Fitting a nanobody to a Vibrio helix-turn-helix protein

The surface covered by this nanobody was a patch of helices and adjoining loops on a helix-turn-helix protein from Vibrio, with hydrocarbon side chains lying among polar and charged ones. All the structures and outcomes described here were computed, and none came from a binding measurement.

Target sequence: MTKKELHIYLMKEIMNTFSLIPKKAKQKEIAKILGISQPRVSELSRPEEFHYKFSIDKLLSLMEILNLQTSMKVLKGNSRKEVRKQIEELRGE

Starting nanobody: EVQLVESGGGLVQAGGSLRLSCVASGIFFYTRIHAWYRQPPGNERDWVATIIGLIIFFADSVKGRFTVSRDNAKNTLYLQMNSLEPEDTATYYCWDGRKPIWGQGTLVTVSS

Co-folded model of the target and the binder:
């Protein structure tokens, strides 16, 4: 999984949370829940276009607000050291 | 491994109030997304309310009459139902936002 694919995956997981509500949540409600602006919610809802505007640290903080967990396996890295290294790189600096 | 037990249902006259409880064993409060659903007799299960963090979403039919709260120390979700109407008659279920696990529910019957 590339860094871009991870950004898109996390953005989708965050927004999919609100699709669990049978009533469509308005972007201003989502913004209140996540503690970000409405334009940022609009960007979050379009991950293919705006993945580069969200750091992994920011995306993880939004998931923590929703109390979501992420489980990932690194398909090209087989060692625990390689997995840890890839996780640190994905946290984005 | 998560089990949900709803309680507090019963027979109540229209205009009355009831408080339902949902007690979970395991990691029910693992997520911050919890919900109440209800199934009227002979009908499909309907969404009642969802709580995410500090924000609560309600179905239009119950807005202003129902409230939701959580007690994380007791792993308990509450549904306070006020100004009950006969149309609120249903079996009420709680739901752990990421797991489609349904308990037996608690029956609320509202008589006119």
């Amino acid at each position: 999984m590339t860094k871009k694919e991870l950004h898109i995956y996390l953005m989708k997981e965050i927004m999919n949370t609100f699709s669990l509500i049978p009533k469509k949540a308005k972007q201003k409600e989502i913004a209140k829940i996540l503690g970000i602006s409405q334009p940022r919610v609009s960007e979050l809802s379009r991950p293919e276009e705006f993945h580069y505007k969200f750091s992994i640290d920011k995306l993880l903080s939004l998931m923590e607000i929703l109390n979501l967990q992420t489980s990932m396996k690194v398909l090209k890295g087989n060692s625990r050291k390689e997995v840890r290294k890839q996780i640190e790189e994905l946290r984005g600096e | 491994e998560v089990q949900l037990v709803e309680s507090g249902g019963g027979l109540v006259q229209a205009g009355g109030s009831l408080r339902l409880s949902c007690v979970a064993s395991g990691i029910f409060f693992y997520t911050r997304i919890h919900a109440w659903y209800r199934q009227p007799p002979g009908n499909e299960r309907d969404w009642v309310a969802t709580i995410i963090g500090l924000i609560i979403f309600f179905a239009d039919s119950v807005k202003g009459r129902f409230t939701v709260s959580r007690d994380n120390a007791k792993n308990t979700l509450y549904l306070q139902m006020n100004s009950l109407e006969p149309e609120d008659t249903a079996t009420y279920y709680c739901w752990d936002g990421r797991k489609p696990i349904w308990g037996q529910g608690t029956l609320v019957t509202v008589s006119s």

Numbering runs sequentially along each chain, with no antibody scheme. The target's helices contributed T17, F18, L20, E29, I33, I65 and L66 to the patch, and its loops contributed I21, P22, K23, A25, N67 and L68. Each variant was built on the baseline, the best design up to that point, and compared with it. The first baseline was the starting nanobody, which had no reliable modelled position on the target.

1. The first variant paired Y30T in CDR1 with I55M in CDR2. The predicted call was reduced binding. An aromatic ring gave way to a small polar side chain, and a branched hydrocarbon to a flexible one. Neither design docked convincingly, so contacts could not explain the difference, and the baseline stayed.

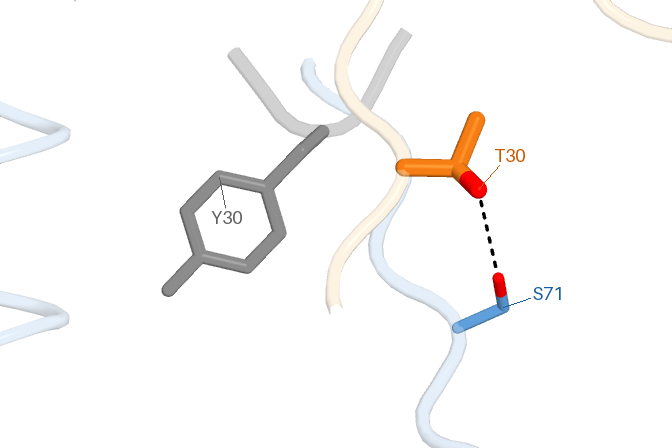
Y30T near target S71, with the old binder laid onto the new pose; in the close-ups, old side chains are gray, new ones orange and target residues blue. The close-ups each come from a single predicted structure, whose polar contacts are dashed; the text follows the consensus of the predictions, so the two can differ.

2. T31I and I33V, both in the binder's CDR1, were predicted to weaken binding. The first replaced a hydroxyl with hydrocarbon, and the second trimmed away a carbon. With no trustworthy pose before or after, the cause remained unclear, and both were dropped.

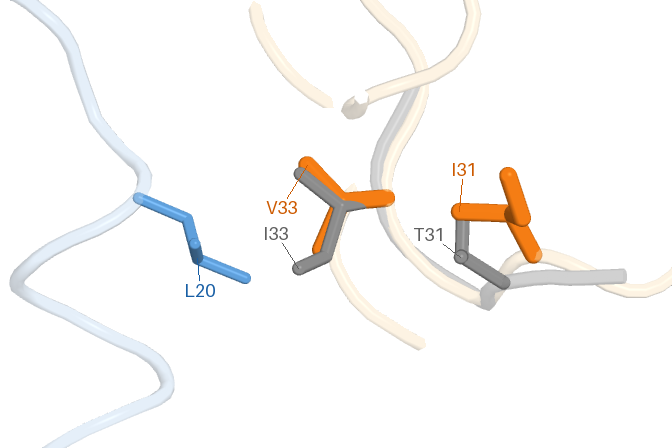
Binder mutations I33V and T31I with target L20, the old binder laid onto the new pose.

3. With F29Y in CDR1 and R98K in CDR3 installed, the nanobody was expected to be an inferior binder. These conservative swaps added a hydroxyl to a ring and exchanged one positive group for another. The placement was still too uncertain to interpret, and neither was kept.

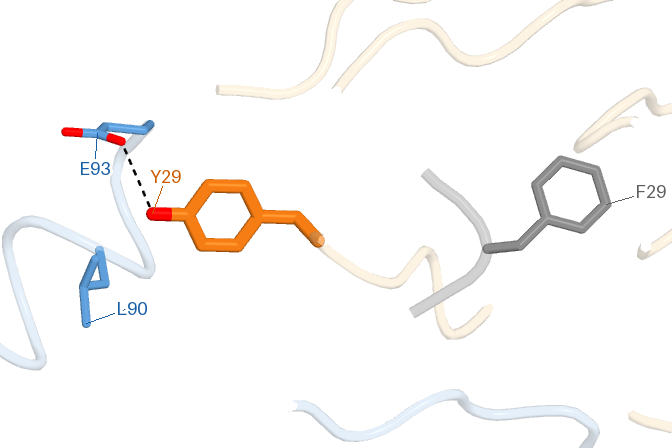
F29Y with target L90 and E93, the old binder laid onto the new pose.

4. Predicted binding after Y30F and R32V in CDR1, plus I55L in CDR2, was worse than the baseline's. The set removed a hydroxyl and a charge, making the loops greasier, but still produced no dependable pose. The starting design remained the baseline.

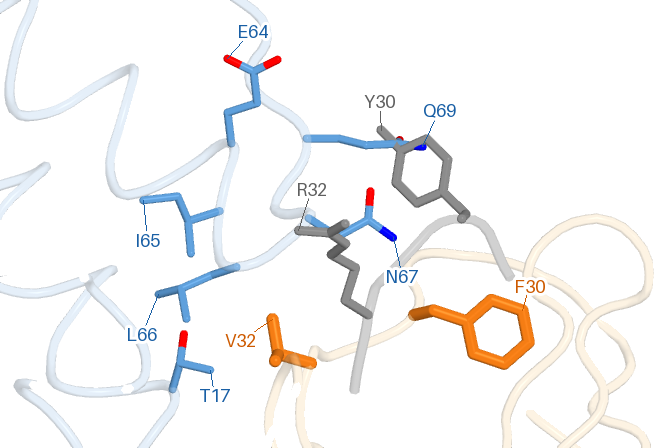
R32V and Y30F with target T17, E64, I65, L66, N67 and Q69.

5. Next came R32V again, this time with G53L in CDR2. The prediction was enhanced binding. A credible pose appeared, in which V32 rested against target L66 and N67, while L53 brushed target I33 and I65. Replacing a long, charged arginine with valine plausibly suited the hydrocarbon of L66, and leucine offered a nonpolar side chain where glycine had none. R32V had not been enough with its partners in variant 4, and G53L was not tested alone, so the gain belonged to the pair. This became the baseline.

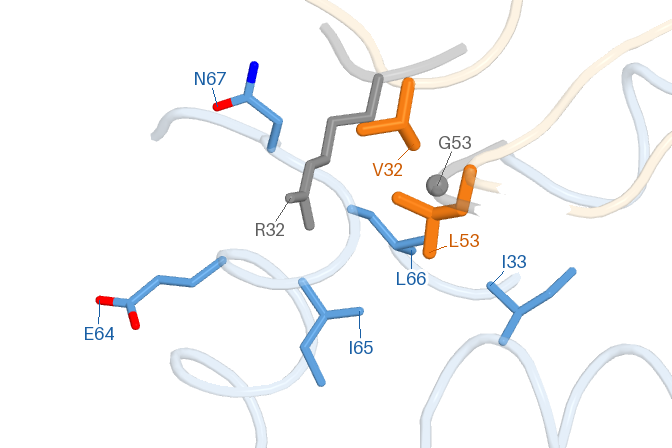
R32V and G53L with target I33, E64, I65, L66 and N67.

6. Y30R in CDR1, with I52L and L54E in CDR2, improved predicted binding. Position 30 kept its backbone hydrogen bond to target N67, a bond that needs no particular side chain. Binder I52 had packed against target F18, I21 and I33, and the leucine, branching farther from the backbone, met T17, F18 and I33. Position 54 had no consistent contact as either leucine or glutamate. A better fit around F18 may have helped, as may losing an unused greasy side chain, but the contacts did not settle it. All three were carried forward.

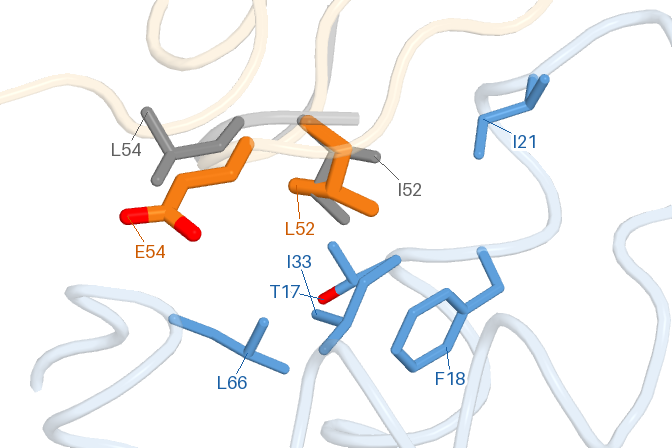
I52L and L54E with target T17, F18, I21, I33 and L66.

7. Carrying I33L in CDR1 and L52M and F57L in CDR2, the next variant was predicted to be a far inferior binder. In the baseline, binder I33 lay against target L20, L52 against target T17, F18 and I33, and F57 against target I21, A25 and E29. The variant no longer docked reliably. Every replacement was hydrophobic, which suggested that shape mattered as well as greasiness, though no single mutation could be blamed. The baseline held.

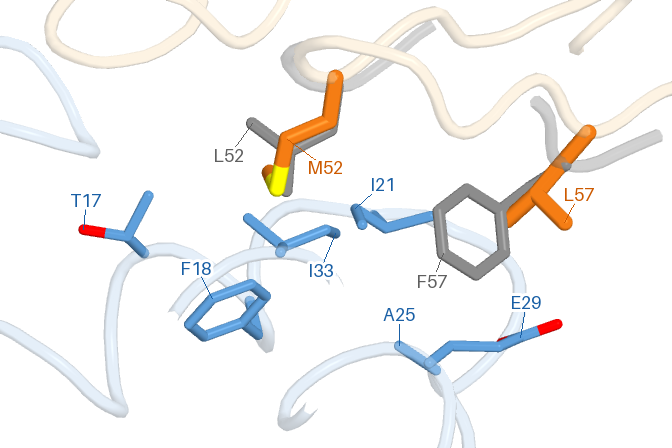
L52M and F57L with target T17, F18, I21, A25, E29 and I33.

8. Binding after I55L, F57I and F58Y, all in CDR2, was computed to be better than the baseline's. Position 55 moved from target K32 and I33 to E29 and I33. The smaller I57 kept target I21 and A25 while trading E29 for K23, and position 58 only grazed K23 with either ring. Elsewhere, binder E54 gained packing against target I33 as L52 lost it. The loop seemed to have resettled as a unit, with its aliphatic side chains probably using the carbon stems of E29 and K23 as well as the nonpolar residues. The three mutations joined the baseline.

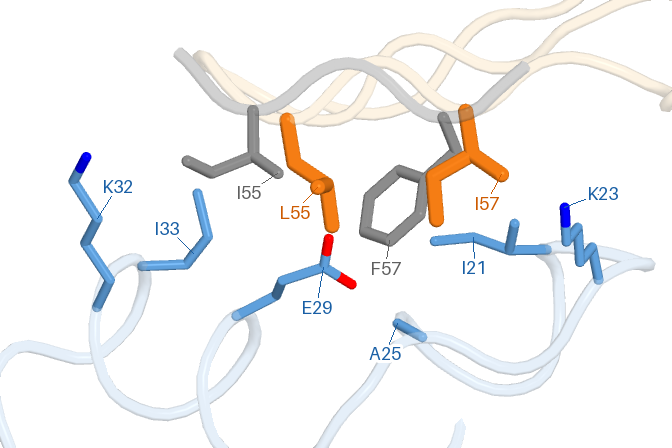
F57I and I55L with target I21, K23, A25, E29, K32 and I33.

9. This variant combined L55R in CDR2 with W95Y in CDR3. The predicted call was sharply reduced binding. L55 had packed on target E29 and I33, and W95 on target L20, but the variant had no convincing pose. Arginine might have looked like a partner for E29, yet it also put a charge beside the hydrocarbon of target I33, and tyrosine offered L20 a smaller ring. Either could have done the damage, and neither was kept.

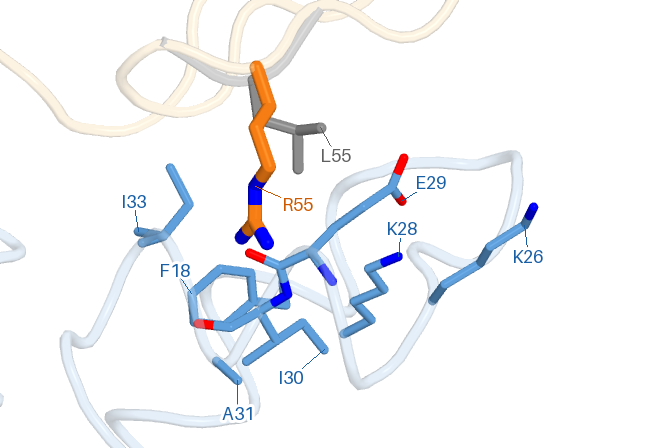
L55R with target F18, E29, I30 and I33 among the residues drawn, the variant laid onto the earlier design's pose.

10. G97V and P100K in CDR3 were predicted to improve binding. Glycine had hardly reached target L20, whereas valine packed against it, and binder I33 and W95 gave up their packing there. Position 100 had no lasting contact before or after. The unchanged binder R98 gained hydrogen bonds to the backbone of target L66 and N67, along with packing against L68. Valine was a natural match for L20, but removing a glycine and a proline together could also have reshaped the loop and brought R98 into place. Both entered the baseline.

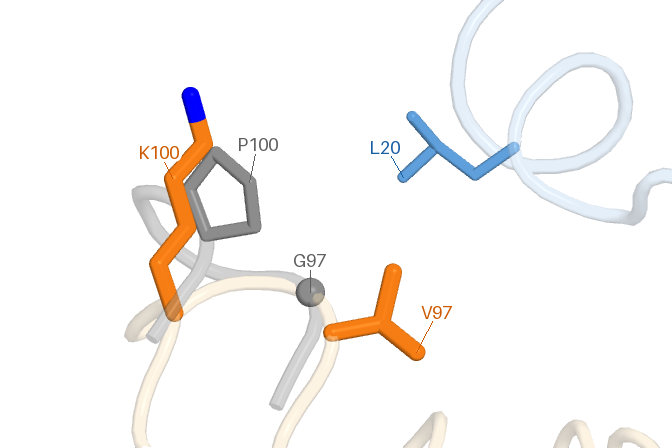
G97V and P100K with target L20.

11. With I33N in CDR1 and L53P and I57L in CDR2, the model gave a much poorer binder. Binder I33 had been only lightly touching target T17, L20 and I21, but L53 now packed on target I33 and I65, and I57 on I21, K23 and A25. No reliable pose survived. Proline may have both shortened the reach of position 53 and distorted CDR2, while asparagine brought a polar group near hydrocarbon. Leucine at 57 had also featured in variant 7, again with other mutations. The set was discarded.

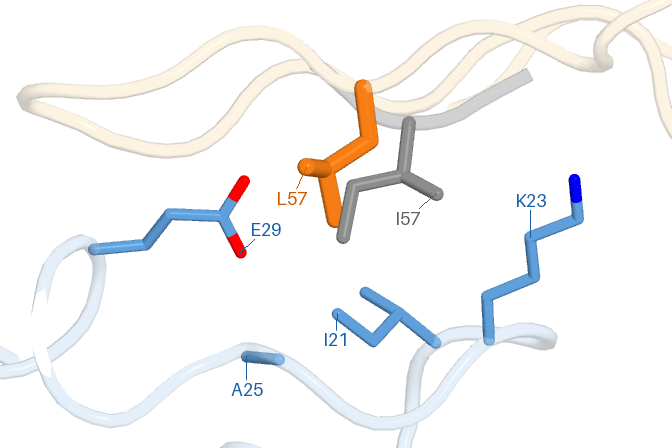
I57L with target I21, K23, A25 and E29.

12. Predicted binding after L55I and I57T in CDR2 and R98T in CDR3 fell far below the baseline's. The pose became uncertain, and the baseline stayed. R98 had hydrogen-bonded to target T17 and the backbone of L66 and N67 while lying against L68, a span that threonine was probably too short to cover. Threonine at 57 also made the partner of target I21 and A25 smaller and more polar. Isoleucine at 55, beside target E29 and I33, had been compatible with a pose earlier and seemed a less likely culprit.

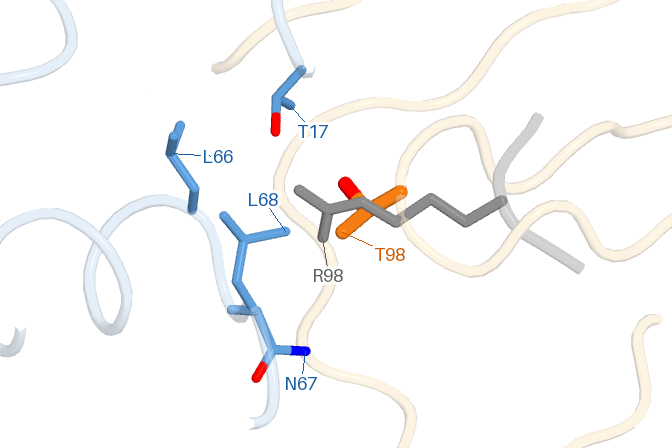
R98T with target T17, L66, N67 and L68.

13. R30T in CDR1 came next, with L55Y in CDR2. The prediction was greatly reduced binding. R30 by then only skimmed target N67, whereas L55 packed on target E29 and I33. The variant could not be placed with confidence. A bulky ring tipped with a hydroxyl may have fitted poorly at 55, although an indirect effect of threonine on CDR1 could not be excluded. Neither mutation was retained.

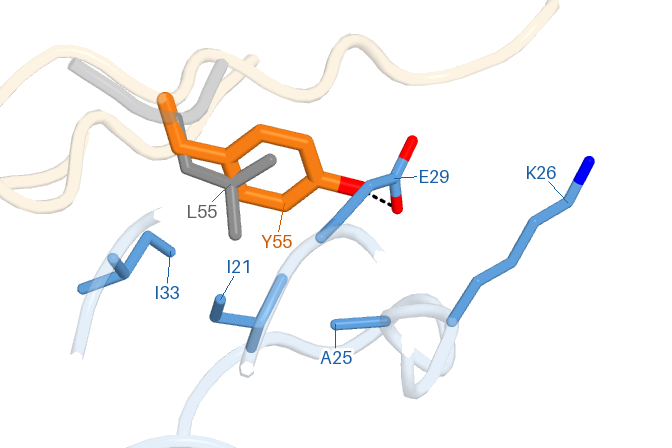
L55Y with target I21, A25, K26, E29 and I33.

14. L53R and L55Q in CDR2, with R98Y in CDR3, weakened predicted binding severely. The two leucines had shared target I33, with L53 also reaching I65 and L55 reaching E29. Charged and polar replacements were likely poor covers for those isoleucines, and tyrosine could hardly reproduce the hydrogen bonds of R98 to target T17, L66 and N67. The variant lacked a dependable pose and was set aside.

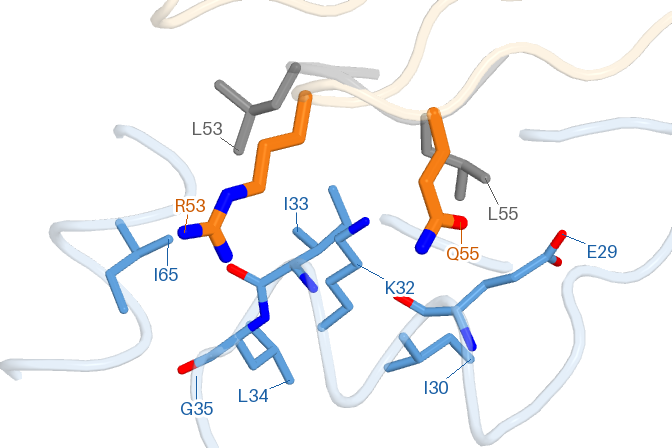
L53R and L55Q with target E29, I33 and I65 among the residues drawn, the variant laid onto the earlier design's pose.

15. With L52M in CDR2 and V97R in CDR3 in place, the nanobody was expected to be a far inferior binder. L52 had been nestled against target T17, F18 and I21, and V97 against L20, but the variant did not dock convincingly. Arginine put a long, charged side chain where a compact nonpolar one had served. Methionine at 52 had also accompanied a large loss in variant 7, which made it suspect without isolating it. The baseline was unchanged.

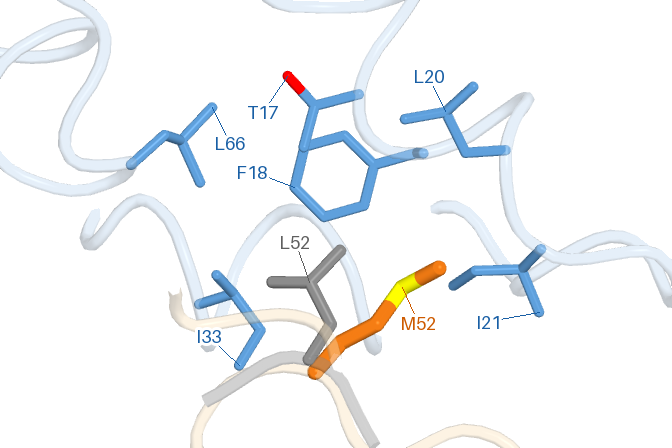
L52M with target T17, F18, L20, I21, I33 and L66, the variant laid onto the earlier design's pose.

16. Binding after E54D, L55F and I57P in CDR2 was computed to be worse than the baseline's. Here the pose remained credible. The shorter D54 lost the packing that E54 had made on target I33. F55 kept target E29 and I33 and spread onto I21 and A25, which position 57 gave up as proline, retaining only K23. A nonpolar ring could thus be accommodated at 55, at least beside a smaller neighbor, but its wider reach apparently did not repay the losses on either side. These were not adopted.

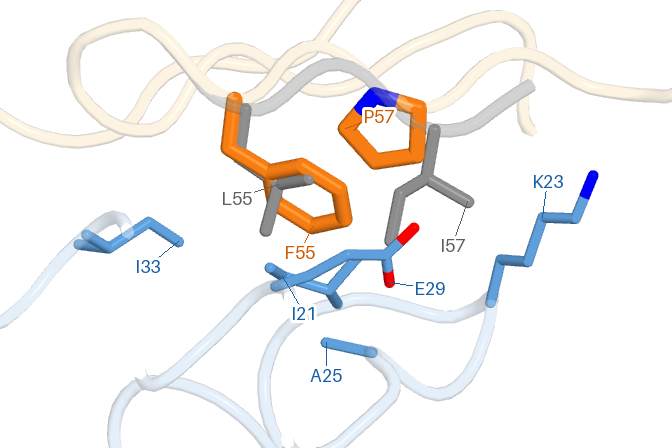
L55F and I57P with target I21, K23, A25, E29 and I33.

17. Another variant brought together R30L in CDR1 with L53S and L55G in CDR2. The predicted call was much weaker binding. Position 30 had little contact to lose at target N67. Serine and glycine, however, removed most of the hydrocarbon that the two leucines had laid over target E29, I33 and I65, a plausible reason why no reliable pose remained. The baseline stood.

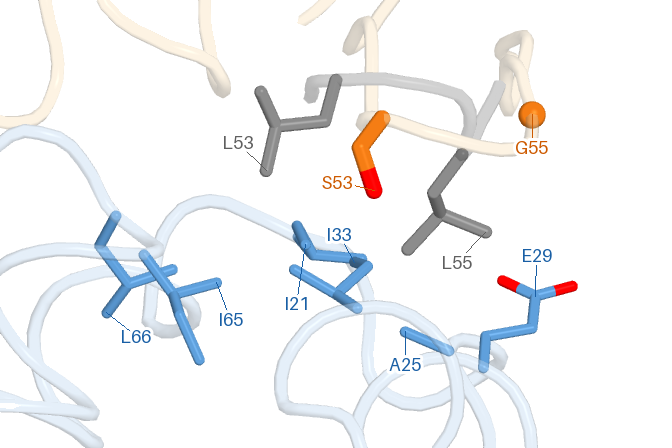
L53S and L55G with target I21, A25, E29, I33, I65 and L66.

18. L53D and Y58M in CDR2, with R98L in CDR3, were predicted to weaken binding greatly. Aspartate placed a negative charge where L53 had met target I33 and I65. Leucine at 98 might still have packed on target L68, but its side chain could not donate arginine's hydrogen bonds. Y58 had only grazed target K23, so its replacement seemed the smaller change. The pose was again uncertain, and the mutations were dropped.

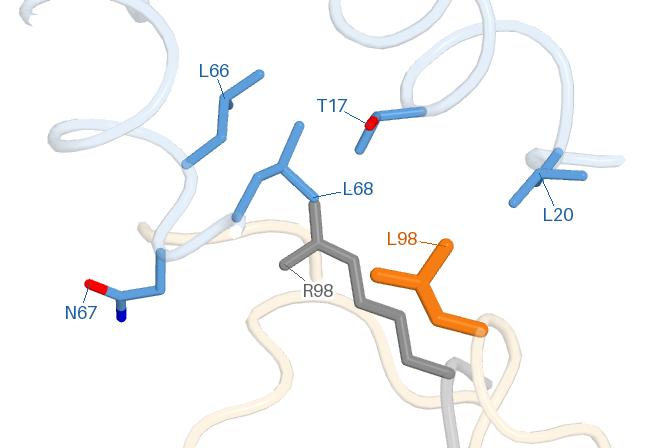
R98L with target T17, L20, L66, N67 and L68.

The best design overall was variant 10, which had a confidently modelled interface and was predicted to bind far better than the start. It carried Y30R, R32V, I52L, G53L, L54E, I55L, F57I, F58Y, G97V and P100K.

Final nanobody: EVQLVESGGGLVQAGGSLRLSCVASGIFFRTVIHAWYRQPPGNERDWVATILLELIIYADSVKGRFTVSRDNAKNTLYLQMNSLEPEDTATYYCWDVRKKIWGQGTLVTVSS

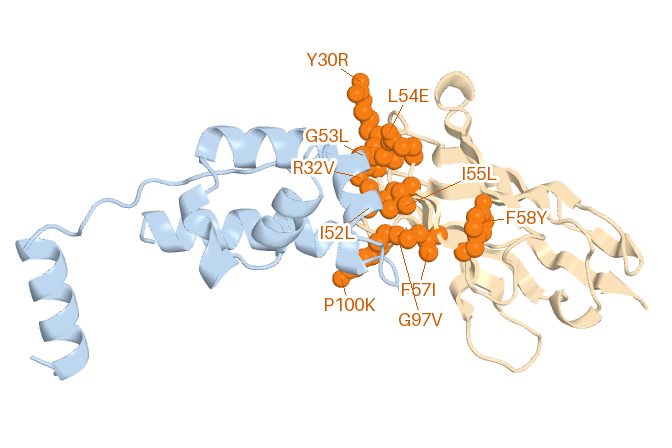
The whole final complex, with the target in pale blue, the binder in pale orange and side chains that differ from the start as orange spheres.

On this target, the predictions favored a CDR2 rich in branched, nonpolar side chains. Binder L52 covered target T17, F18 and I21, L53 covered I33 and I65, L55 covered E29 and I33, and I57 covered I21, K23 and A25, while E54 was long enough to lean on target I33. Compact valines at binder 32 and 97 met target L66 and L20. At 98 the predictions favored arginine, which could hydrogen-bond to target T17 and the backbone of L66 and N67 while packing on L68. The unmutated framework helped too, with W47 against target P22 and K23, T50 against I21, and D60 in a salt bridge with K23, although binder K63 held a like charge close to that same lysine.

The predictions disfavored variants that put charged, polar or very small residues at 53 and 55, a charge at 97, methionine at 52, leucine, threonine or proline at 57, or threonine, tyrosine or leucine at 98. Every mutation arrived with others, so these are patterns across combinations. Together they pointed toward covering the target's hydrocarbon with well-fitted aliphatic side chains and keeping a long hydrogen-bond donor within reach of its backbone at L66 and N67.